# Shaping an antibody Fv against a Chryseobacterium tissue inhibitor of metalloproteinase

Target sequence: MKYLFLILFSAIGIQCTVKNETAYFDHRFVVIDAKIFKIEEKSNMIVYHFKNTKLAGIFASEKKCDQSLKSWKKIKLNKSYKLILSPMIIANTRASAFDITINGDFIWSSDMKEKYYDNCNNVCGNKIYEIK

Starting Fv, heavy (HC) and light (LC) variable domains: VH: DVQLQESGPSLVKPSQTLSLTCSVTGDSITSQEWSWIRKFPGNRLEYMGYVQRSGAVYYNPSLKSRISITRDTSKNQYYLDLNSVTTEDTATYYCANFLGEYWGQGTLVTVSA VL: DIVLTQSPATLSVTPGNSVSLSCRASQSIDDYLHWYQQKSHESPRLLIKYASTRVSGIPSRFRGRGRGTRFRLSINSVETEDFGMYFCQQLYNLPPTFGGGTKLEIK

The two are predicted to dock like this:
Amino acid sequence: MKYLFLILFSAIGIQCTVKNETAYFDHRFVVIDAKIFKIEEKSNMIVYHFKNTKLAGIFASEKKCDQSLKSWKKIKLNKSYKLILSPMIIANTRASAFDITINGDFIWSSDMKEKYYDNCNNVCGNKIYEIK
Amino acid sequence: DVQLQESGPSLVKPSQTLSLTCSVTGDSITSQEWSWIRKFPGNRLEYMGYVQRSGAVYYNPSLKSRISITRDTSKNQYYLDLNSVTTEDTATYYCANFLGEYWGQGTLVTVSA
Amino acid sequence: DIVLTQSPATLSVTPGNSVSLSCRASQSIDDYLHWYQQKSHESPRLLIKYASTRVSGIPSRFRGRGRGTRFRLSINSVETEDFGMYFCQQLYNLPPTFGGGTKLEIK
Repeated sequence: MKYLFLILFSAIGIQCTVKNETAYFDHRFVVIDAKIFKIEEKSNMIVYHFKNTKLAGIFASEKKCDQSLKSWKKIKLNKSYKLILSPMIIANTRASAFDITINGDFIWSSDMKEKYYDNCNNVCGNKIYEIK
Repeated sequence: DVQLQESGPSLVKPSQTLSLTCSVTGDSITSQEWSWIRKFPGNRLEYMGYVQRSGAVYYNPSLKSRISITRDTSKNQYYLDLNSVTTEDTATYYCANFLGEYWGQGTLVTVSA
Repeated sequence: DIVLTQSPATLSVTPGNSVSLSCRASQSIDDYLHWYQQKSHESPRLLIKYASTRVSGIPSRFRGRGRGTRFRLSINSVETEDFGMYFCQQLYNLPPTFGGGTKLEIK
């Protein structure tokens, strides 16, 4: 996974600060091909709901982010994308009820069917860097 | 190298809000998860909550109605606010990354009339 | 919440001897257990992550073992700088709870 993460960032031209000496369970990325079927705009965040035949998931992106690269494309509802997702760092998200909030806005609860992802690394506000 | 430092008052009166700042150097606060943890007299550690890389927050349910964790990415700082404190909130407060690799020095906060 | 029970509460040892500290979880946490050392007037120091992985710079005399509900931290040939408090923490469920600690002291 670490080598795939580095290759993907290098291949798509994104310059990121990679944290050295990461533990086995942090900085892992998964690439999921999925349709974005719901977009919720909150006060400071945009919440994206996605699904494919295997799972449904949620991530949020800050509205304020650096979109200076012209390769970023506006996200379209009901379109499929390859999403570069960071899973939650905690191992068991289903054991007890808890909520994820951002600036007081409800984002996700542990009893929802969708899996929450801490970040989508190729999404920045309302735009995505498409990978092939 | 990553370093964390807590700052804030050492004495807070009951019913007031305890407010602390954690200053992070050597890493961007958006690159990992950052926690608040407190140690009571008698060596009991309590996990208070953490802010994710996205800015989403988790609060320990035992503190949910009283706790707020926020951050300022331009200052590379994150914050703890604990409302309506009592003498039972007297503790040493630590900031740390989620995985526990880096800790601040700790700040003793005494809640006393 | 997952309860971590550490035993003994206090462990007295002569430098040069070996010790083993126990941490028991109230339910299975797989290998999601960290061990910390905290000396007087210092912050916690991560020794072992994920039950058995020694953090870079930690002496090889520290060894972690366990999976599920039973975990041990071994210190072979205790040195004078090893005295202090030892805590376990689980990272399997939120909140990531801590054990009550074991005080390692000179005999």

Numbering runs sequentially along each chain. Binder residues carry HC or LC, and unprefixed residues belong to the target. The site includes a largely nonpolar loop from P87 to F98, the strand from D99 to I102, and a polar patch around S86, D118 and N119.

All structures and outcomes here are computed, and none has been checked by experiment. Each trial is made on, and compared with, the best design so far, called the template.

## The light chain and the target's loops

Trial 1. Does LC Y50->F reduce the binder's predicted affinity for the target?

Prediction: No, it raises it, and the mutation joins the template. The tyrosine rests against F25, while phenylalanine reaches Y24 too. Dropping the hydroxyl may suit this aromatic patch, but distant contacts also change: HC S54 gains hydrogen bonding to D118, while the links from HC R53 to S86, HC R71 to E62 and LC Y32 to A91 disappear.

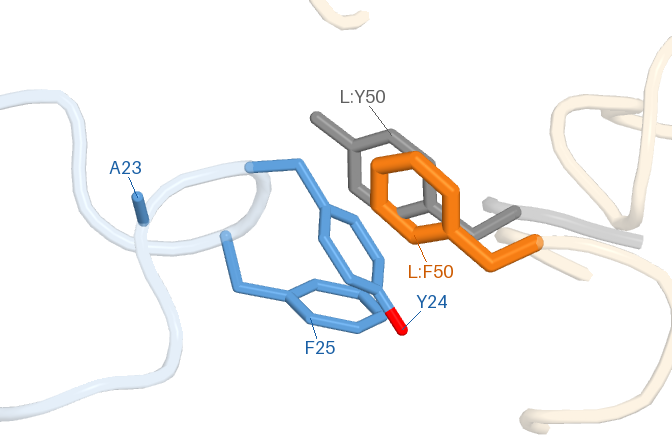
LC Y50->F beside Y24 and F25, with the old side chain gray, the new one orange and target residues blue. These views use one predicted model apiece and draw its polar contacts as dashes; the text follows the consensus of the predictions, so the two can differ.

Trial 2. After the LC L94->I mutation, does modelled binding go down?

Prediction: Yes, it goes down sharply, so the template stays. Leucine lies against I90 and F98, with a backbone hydrogen bond to S96. The isoleucine variant cannot be placed reliably, leaving no contacts to compare. Branching closer to the backbone may fit poorly here.

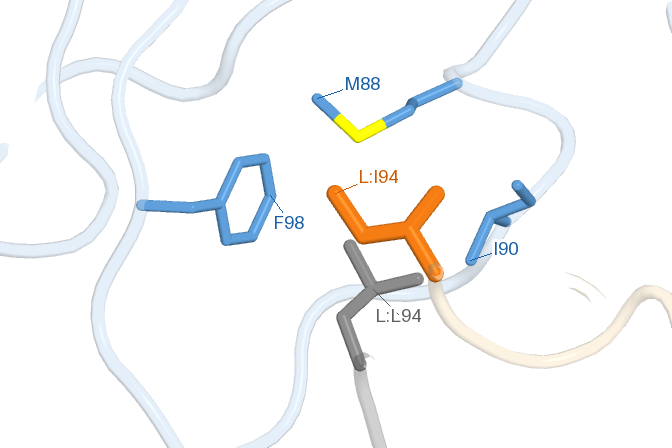
LC L94->I with target M88, I90 and F98.

Trial 3. Assume HC Q52->A, LC F50->Y and LC N93->T are introduced. Is binding predicted to drop?

Prediction: No, it is predicted to rise, and all three are kept. HC A52 only grazes D118, where glutamine made fuller contact. The restored LC Y50 lets go of Y24 and F25. LC T93 stays against A95 and now directs its hydrogen bond to the backbone of N92. Elsewhere, HC Y50 leaves I89, and HC R53 nears the similarly charged R28. No single mutation can take the credit.

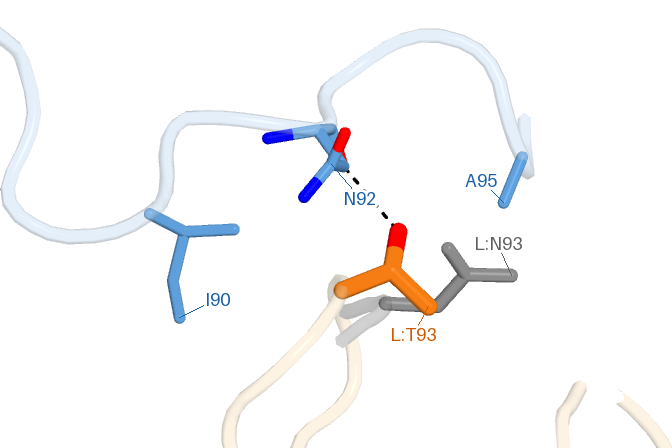
LC N93->T with target I90, N92 and A95.

## The heavy chain around D118 and I89

Trial 4. Does HC S54->Y reduce the computed affinity?

Prediction: No, it raises it greatly, and the template takes the tyrosine. Serine hydrogen-bonds to both the side chain and backbone of D118. Tyrosine gives up those bonds and lies across S86, D118 and N119. Covering this patch with a broad ring appears to be worth more than bonding to it through a small side chain.

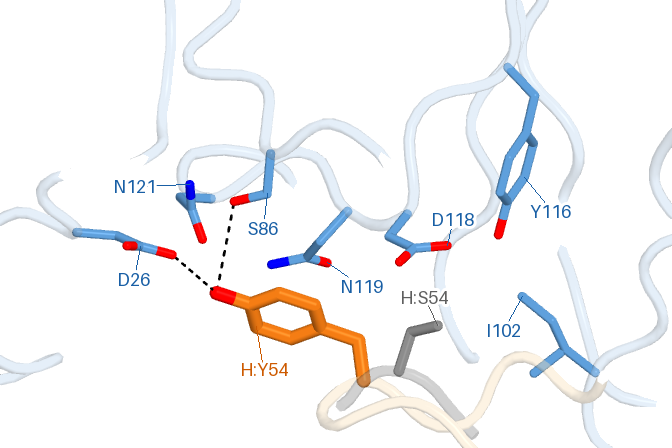
HC S54->Y among target residues including S86, D118 and N119.

Trial 5. After HC E33->Q, does predicted binding go down?

Prediction: Yes, it goes far down, and glutamate stays. HC E33 sits near D118, so removing its negative charge might look helpful. Glutamine still meets I89, but the binder shifts: HC Y54 loses S86, HC L99 loses I89, and LC Y92 rearranges against A91 and N92. The glutamate may help set the binder's orientation despite the neighbouring charge.

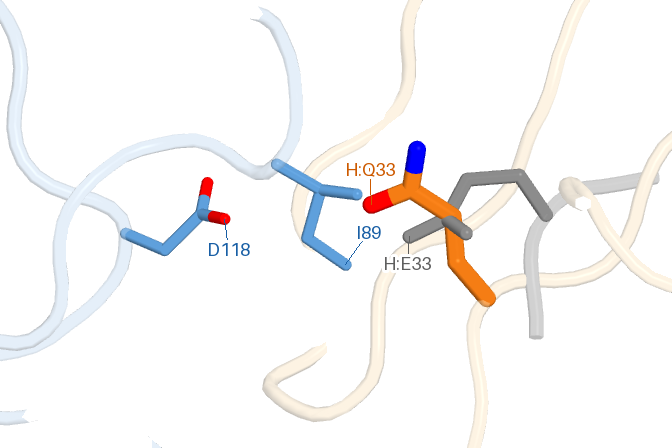
HC E33->Q with target I89 and D118.

Trial 6. Assume HC V57->M is introduced. Is binding predicted to drop?

Prediction: Yes, it is predicted to drop, and the template is unchanged. Both residues make the same main-chain hydrogen bond with T101, so the contacts do not explain the loss. Valine's preference for an extended backbone is one possible reason.

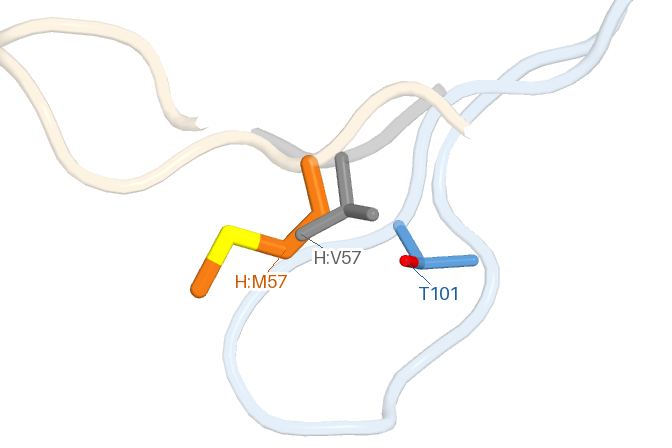
HC V57->M beside target T101.

Trial 7. Does HC F98->L reduce the modelled affinity?

Prediction: Yes, it reduces it greatly, so phenylalanine remains. The ring spans I89 and I90, whereas leucine reaches only I89. The binder moves, bringing its light chain against I90 and A91 while parting HC E33 from I89 and HC Y54 from S86. The larger, flatter side chain probably helps seat the Fv.

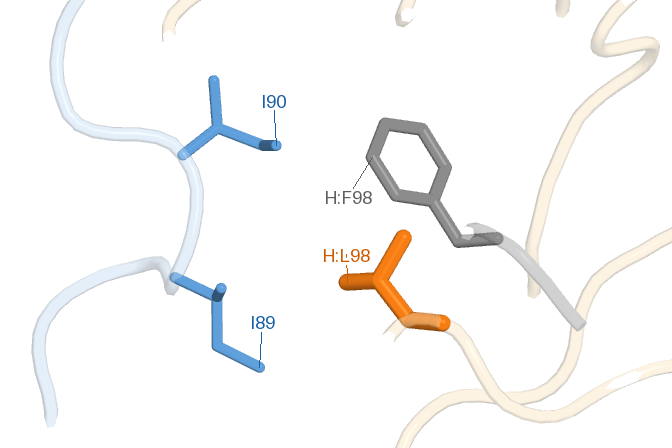
HC F98->L with target I89 and I90.

Trial 8. After HC Q32->L, HC E33->Q and HC R53->Q, does computed binding go down?

Prediction: Yes, it falls steeply, and none is kept. HC L32 brushes D26, where glutamine had no lasting partner. HC Q53 also skims D26, without arginine's like-charge encounter with R28. HC Q33 has only a faint hold on I89 and D118, and HC Y54 loses S86 as the binder shifts. Judging by trial 5, HC E33->Q could account for much of the loss.

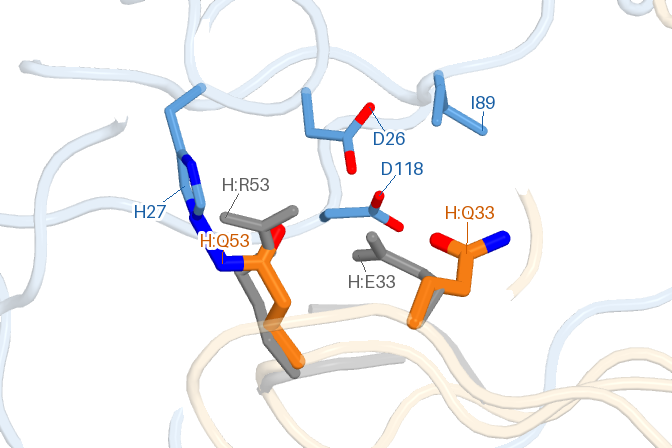
HC E33->Q and HC R53->Q with target D26, H27, I89 and D118, the old binder overlaid on the new pose.

## CDR-H2 and the target's strands

Trial 9. Assume HC Y58->N is introduced. Is binding predicted to drop?

Prediction: No, it is predicted to stay about level, and the template keeps tyrosine. The ring leans on target F98, while asparagine instead hydrogen-bonds to the backbone of D99. The polar contact seems to compensate for the aromatic one.

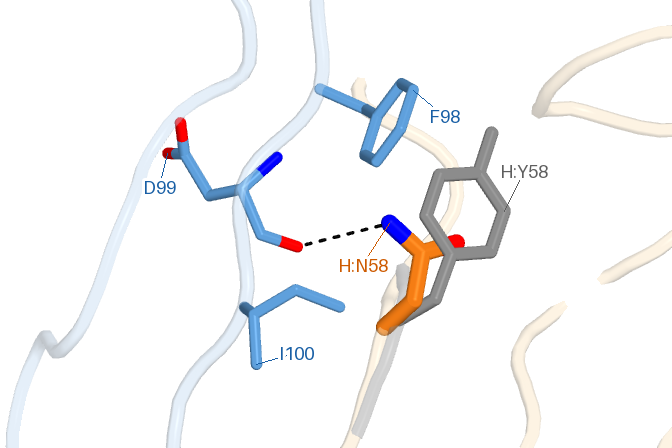
HC Y58->N with target F98, D99 and I100.

Trial 10. Do HC Q32->L, HC E33->Q and HC Y54->G reduce the predicted affinity?

Prediction: Yes, they reduce it greatly and are discarded. HC position 32 has no stable partner either way. HC Q33 trades I89 for a hydrogen bond to D118. HC G54 bonds to the backbone of D118 but has no ring to cover the patch. The binder shifts, and new contacts, including a salt bridge from HC R71 to E62, apparently cannot make up the difference.

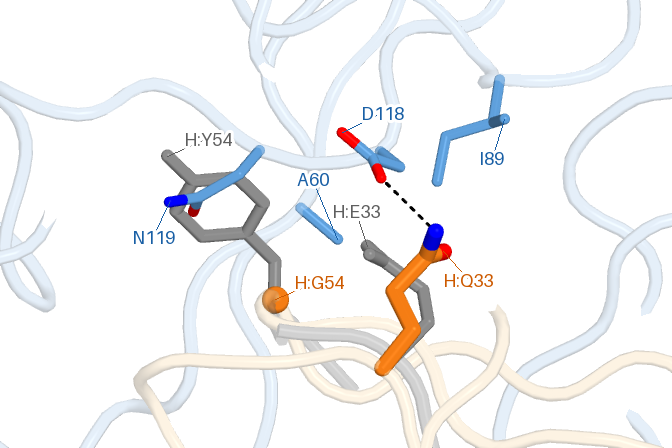
HC Y54->G and HC E33->Q with target I89, D118 and N119, the old binder overlaid on the new pose.

Trial 11. After HC Y54->F, HC Y59->G and LC Y92->W, does modelled binding go down?

Prediction: No, it goes up instead, and all three enter the template. HC F54 still covers D118 and N119, though no longer S86. HC G59 gives up a glancing contact with T101. LC W92, like tyrosine, rests on N92 and bonds to it through the backbone. These contacts offer no clear reason for the gain.

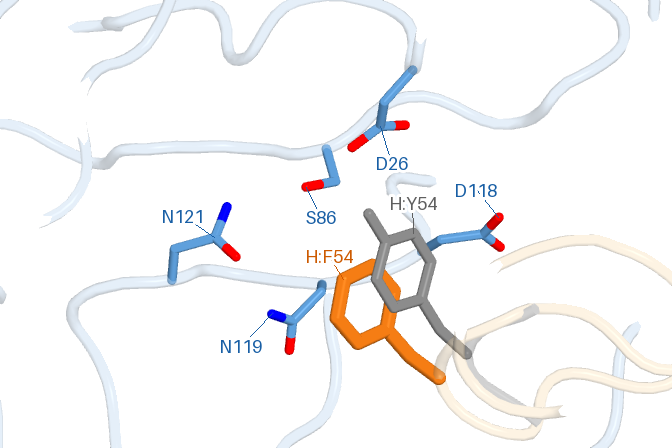
HC Y54->F with target S86, D118 and N119.

Trial 12. Assume HC A52->T is introduced. Is binding predicted to drop?

Prediction: Yes, it is predicted to drop, so alanine stays. Either residue only grazes D118, but with threonine, HC L99 loses I89 and HC E33 is no longer near D118. The branched side chain may nudge neighbouring loops out of place.

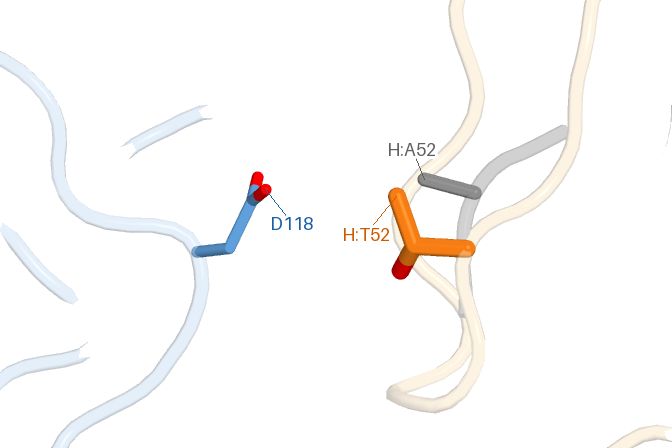
HC A52->T beside target D118.

Trial 13. Does HC F54->Y reduce the computed affinity?

Prediction: No, it leaves it about as it is, and the template retains phenylalanine. Both rings cover D118 and N119, and tyrosine's renewed contact with S86 adds no evident benefit. This suggests that the ring matters more than the hydroxyl, and that trial 11 owes its gain to one or both of its other mutations.

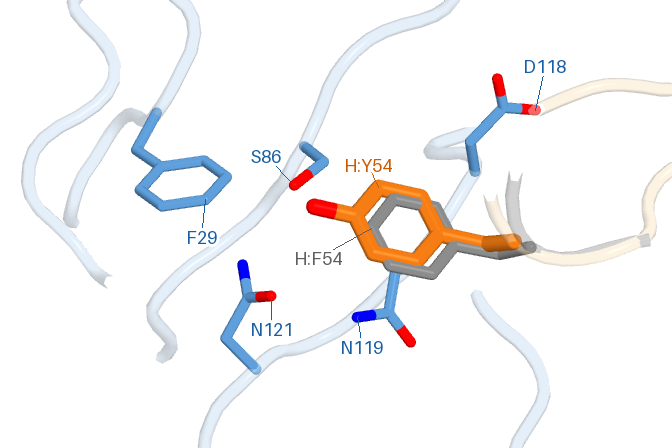
HC F54->Y with target F29, S86, D118 and N119.

## Across the heavy and light chain loops

Trial 14. After HC F54->S, HC A56->P and LC W92->Y, does predicted binding go down?

Prediction: Yes, it goes down, and the template stands. HC S54 still meets N119 but replaces the ring's contact on D118 with a hydrogen bond to that residue's backbone. HC P56 extends beyond alanine's partner, I102, to M45, A60, I107 and Y116. LC Y92 engages A91 as well as N92, and the binder shifts. The added contacts may not offset the missing ring, though the mutations' effects cannot be separated.

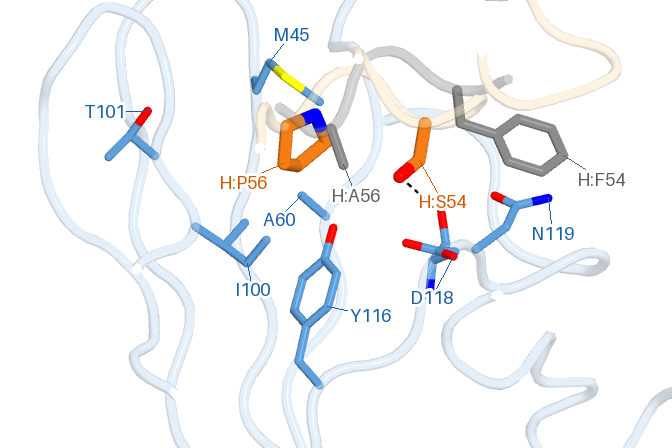
HC A56->P and HC F54->S with target M45, A60, Y116, D118 and N119.

Trial 15. Assume HC L99->Y, HC E101->H and LC K49->R are introduced. Is binding predicted to drop?

Prediction: Yes, it is predicted to drop, and none carries forward. HC Y99 meets Y24, where leucine met I89. LC R49 settles against E21 and HC H101 brushes it, both from previously unengaged positions. HC Y50 gains I89 and HC R53 bonds to H27, but HC F54 loses D118. Contacts at the rim may be a poor exchange for central ones.

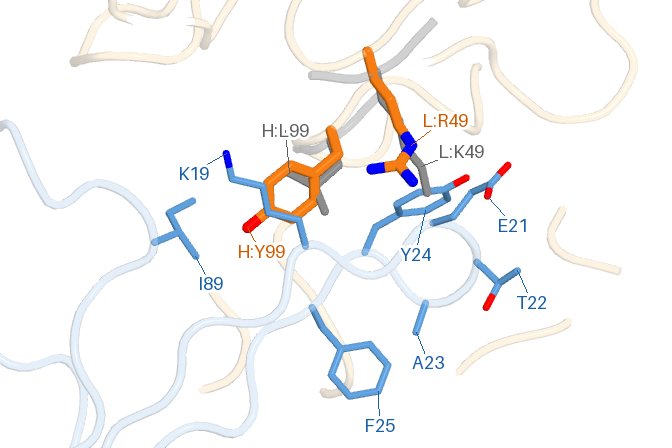
HC L99->Y and LC K49->R with target E21, Y24, F25 and I89.

Trial 16. Do HC A56->G, HC F98->L and LC T93->N reduce the modelled affinity?

Prediction: Yes, they reduce it greatly and are set aside. HC G56 loses I102, and LC N93 bonds to N92 without threonine's hold on its backbone. HC L98 keeps both I89 and I90 this time, yet the binder again shifts. Trial 7 makes leucine a likely contributor, so simply reaching these isoleucines seems insufficient.

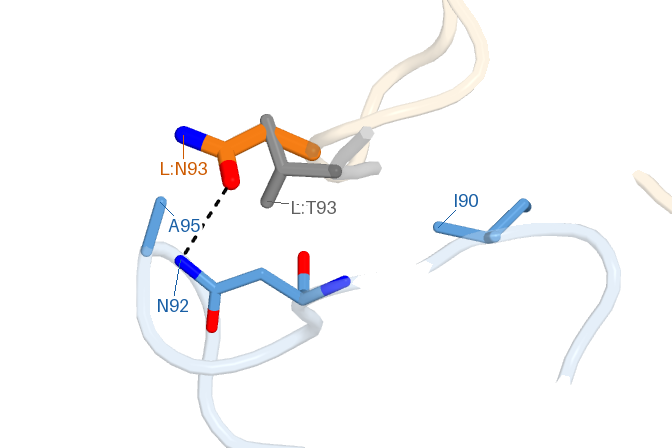
LC T93->N with target I90, N92 and A95, the old binder overlaid on the new pose.

Trial 17. After HC F54->R, HC G55->M and LC L94->I, does computed binding go down?

Prediction: Yes, it falls sharply, and the template is retained. Beforehand, HC F54 covers D118 and N119, HC G55 skims T101 and I102, and LC L94 lies against I90 and F98. The variant has no reliable placement, so pairing between arginine and D118 cannot be judged. LC L94->I does the same alone and may be enough to explain this.

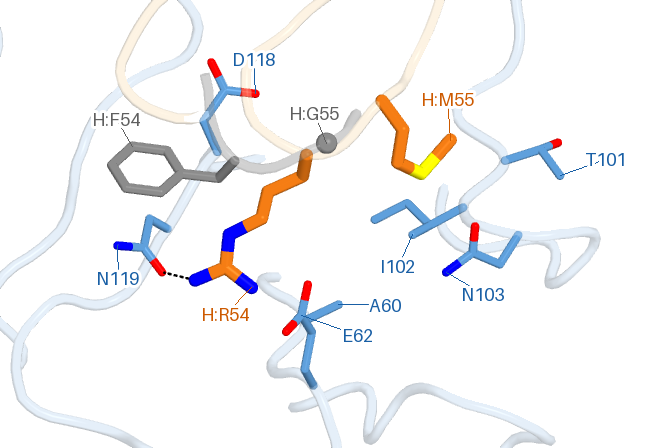
HC F54->R and HC G55->M with target T101, I102, D118 and N119.

## The whole interface

The best design is the template from trial 11, with a confidently modelled interface and far better predicted binding than the start. It carries HC Q52->A, HC S54->F, HC Y59->G, LC Y92->W and LC N93->T.

Final sequence: VH: DVQLQESGPSLVKPSQTLSLTCSVTGDSITSQEWSWIRKFPGNRLEYMGYVARFGAVYGNPSLKSRISITRDTSKNQYYLDLNSVTTEDTATYYCANFLGEYWGQGTLVTVSA VL: DIVLTQSPATLSVTPGNSVSLSCRASQSIDDYLHWYQQKSHESPRLLIKYASTRVSGIPSRFRGRGRGTRFRLSINSVETEDFGMYFCQQLWTLPPTFGGGTKLEIK

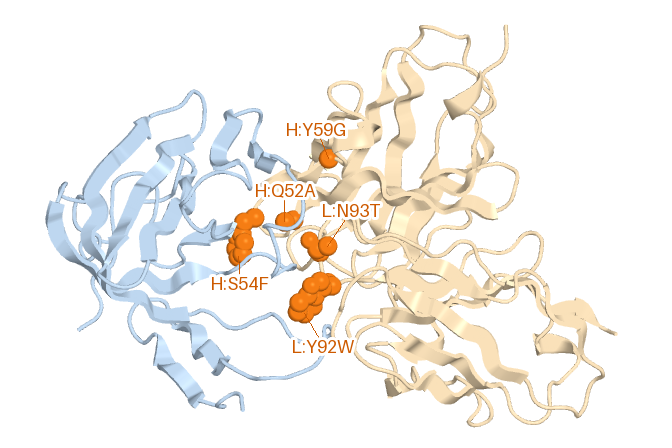
The final complex, with the target pale blue, the binder pale orange and side chains that differ from the start as orange spheres.

The predictions favor an aromatic ring at HC position 54, either phenylalanine or tyrosine, over D118 and N119. On the nonpolar loop they favor particular shapes: HC F98 against I89 and I90, and LC L94 against I90 and target F98. They also prefer HC E33 beside I89, HC V57 along T101, and alanine over threonine at HC position 52. HC L99, HC A56, LC W92 and LC T93 fill out the interface, though their support comes only from combined mutations. HC position 58 accepts either tyrosine's ring or asparagine's hydrogen bond.

The predictions argue against removing the ring at HC position 54, and against the seemingly mild HC E33->Q, HC F98->L and LC L94->I. Every variant that shifts the binder's pose has weaker predicted binding, even when it gains new contacts.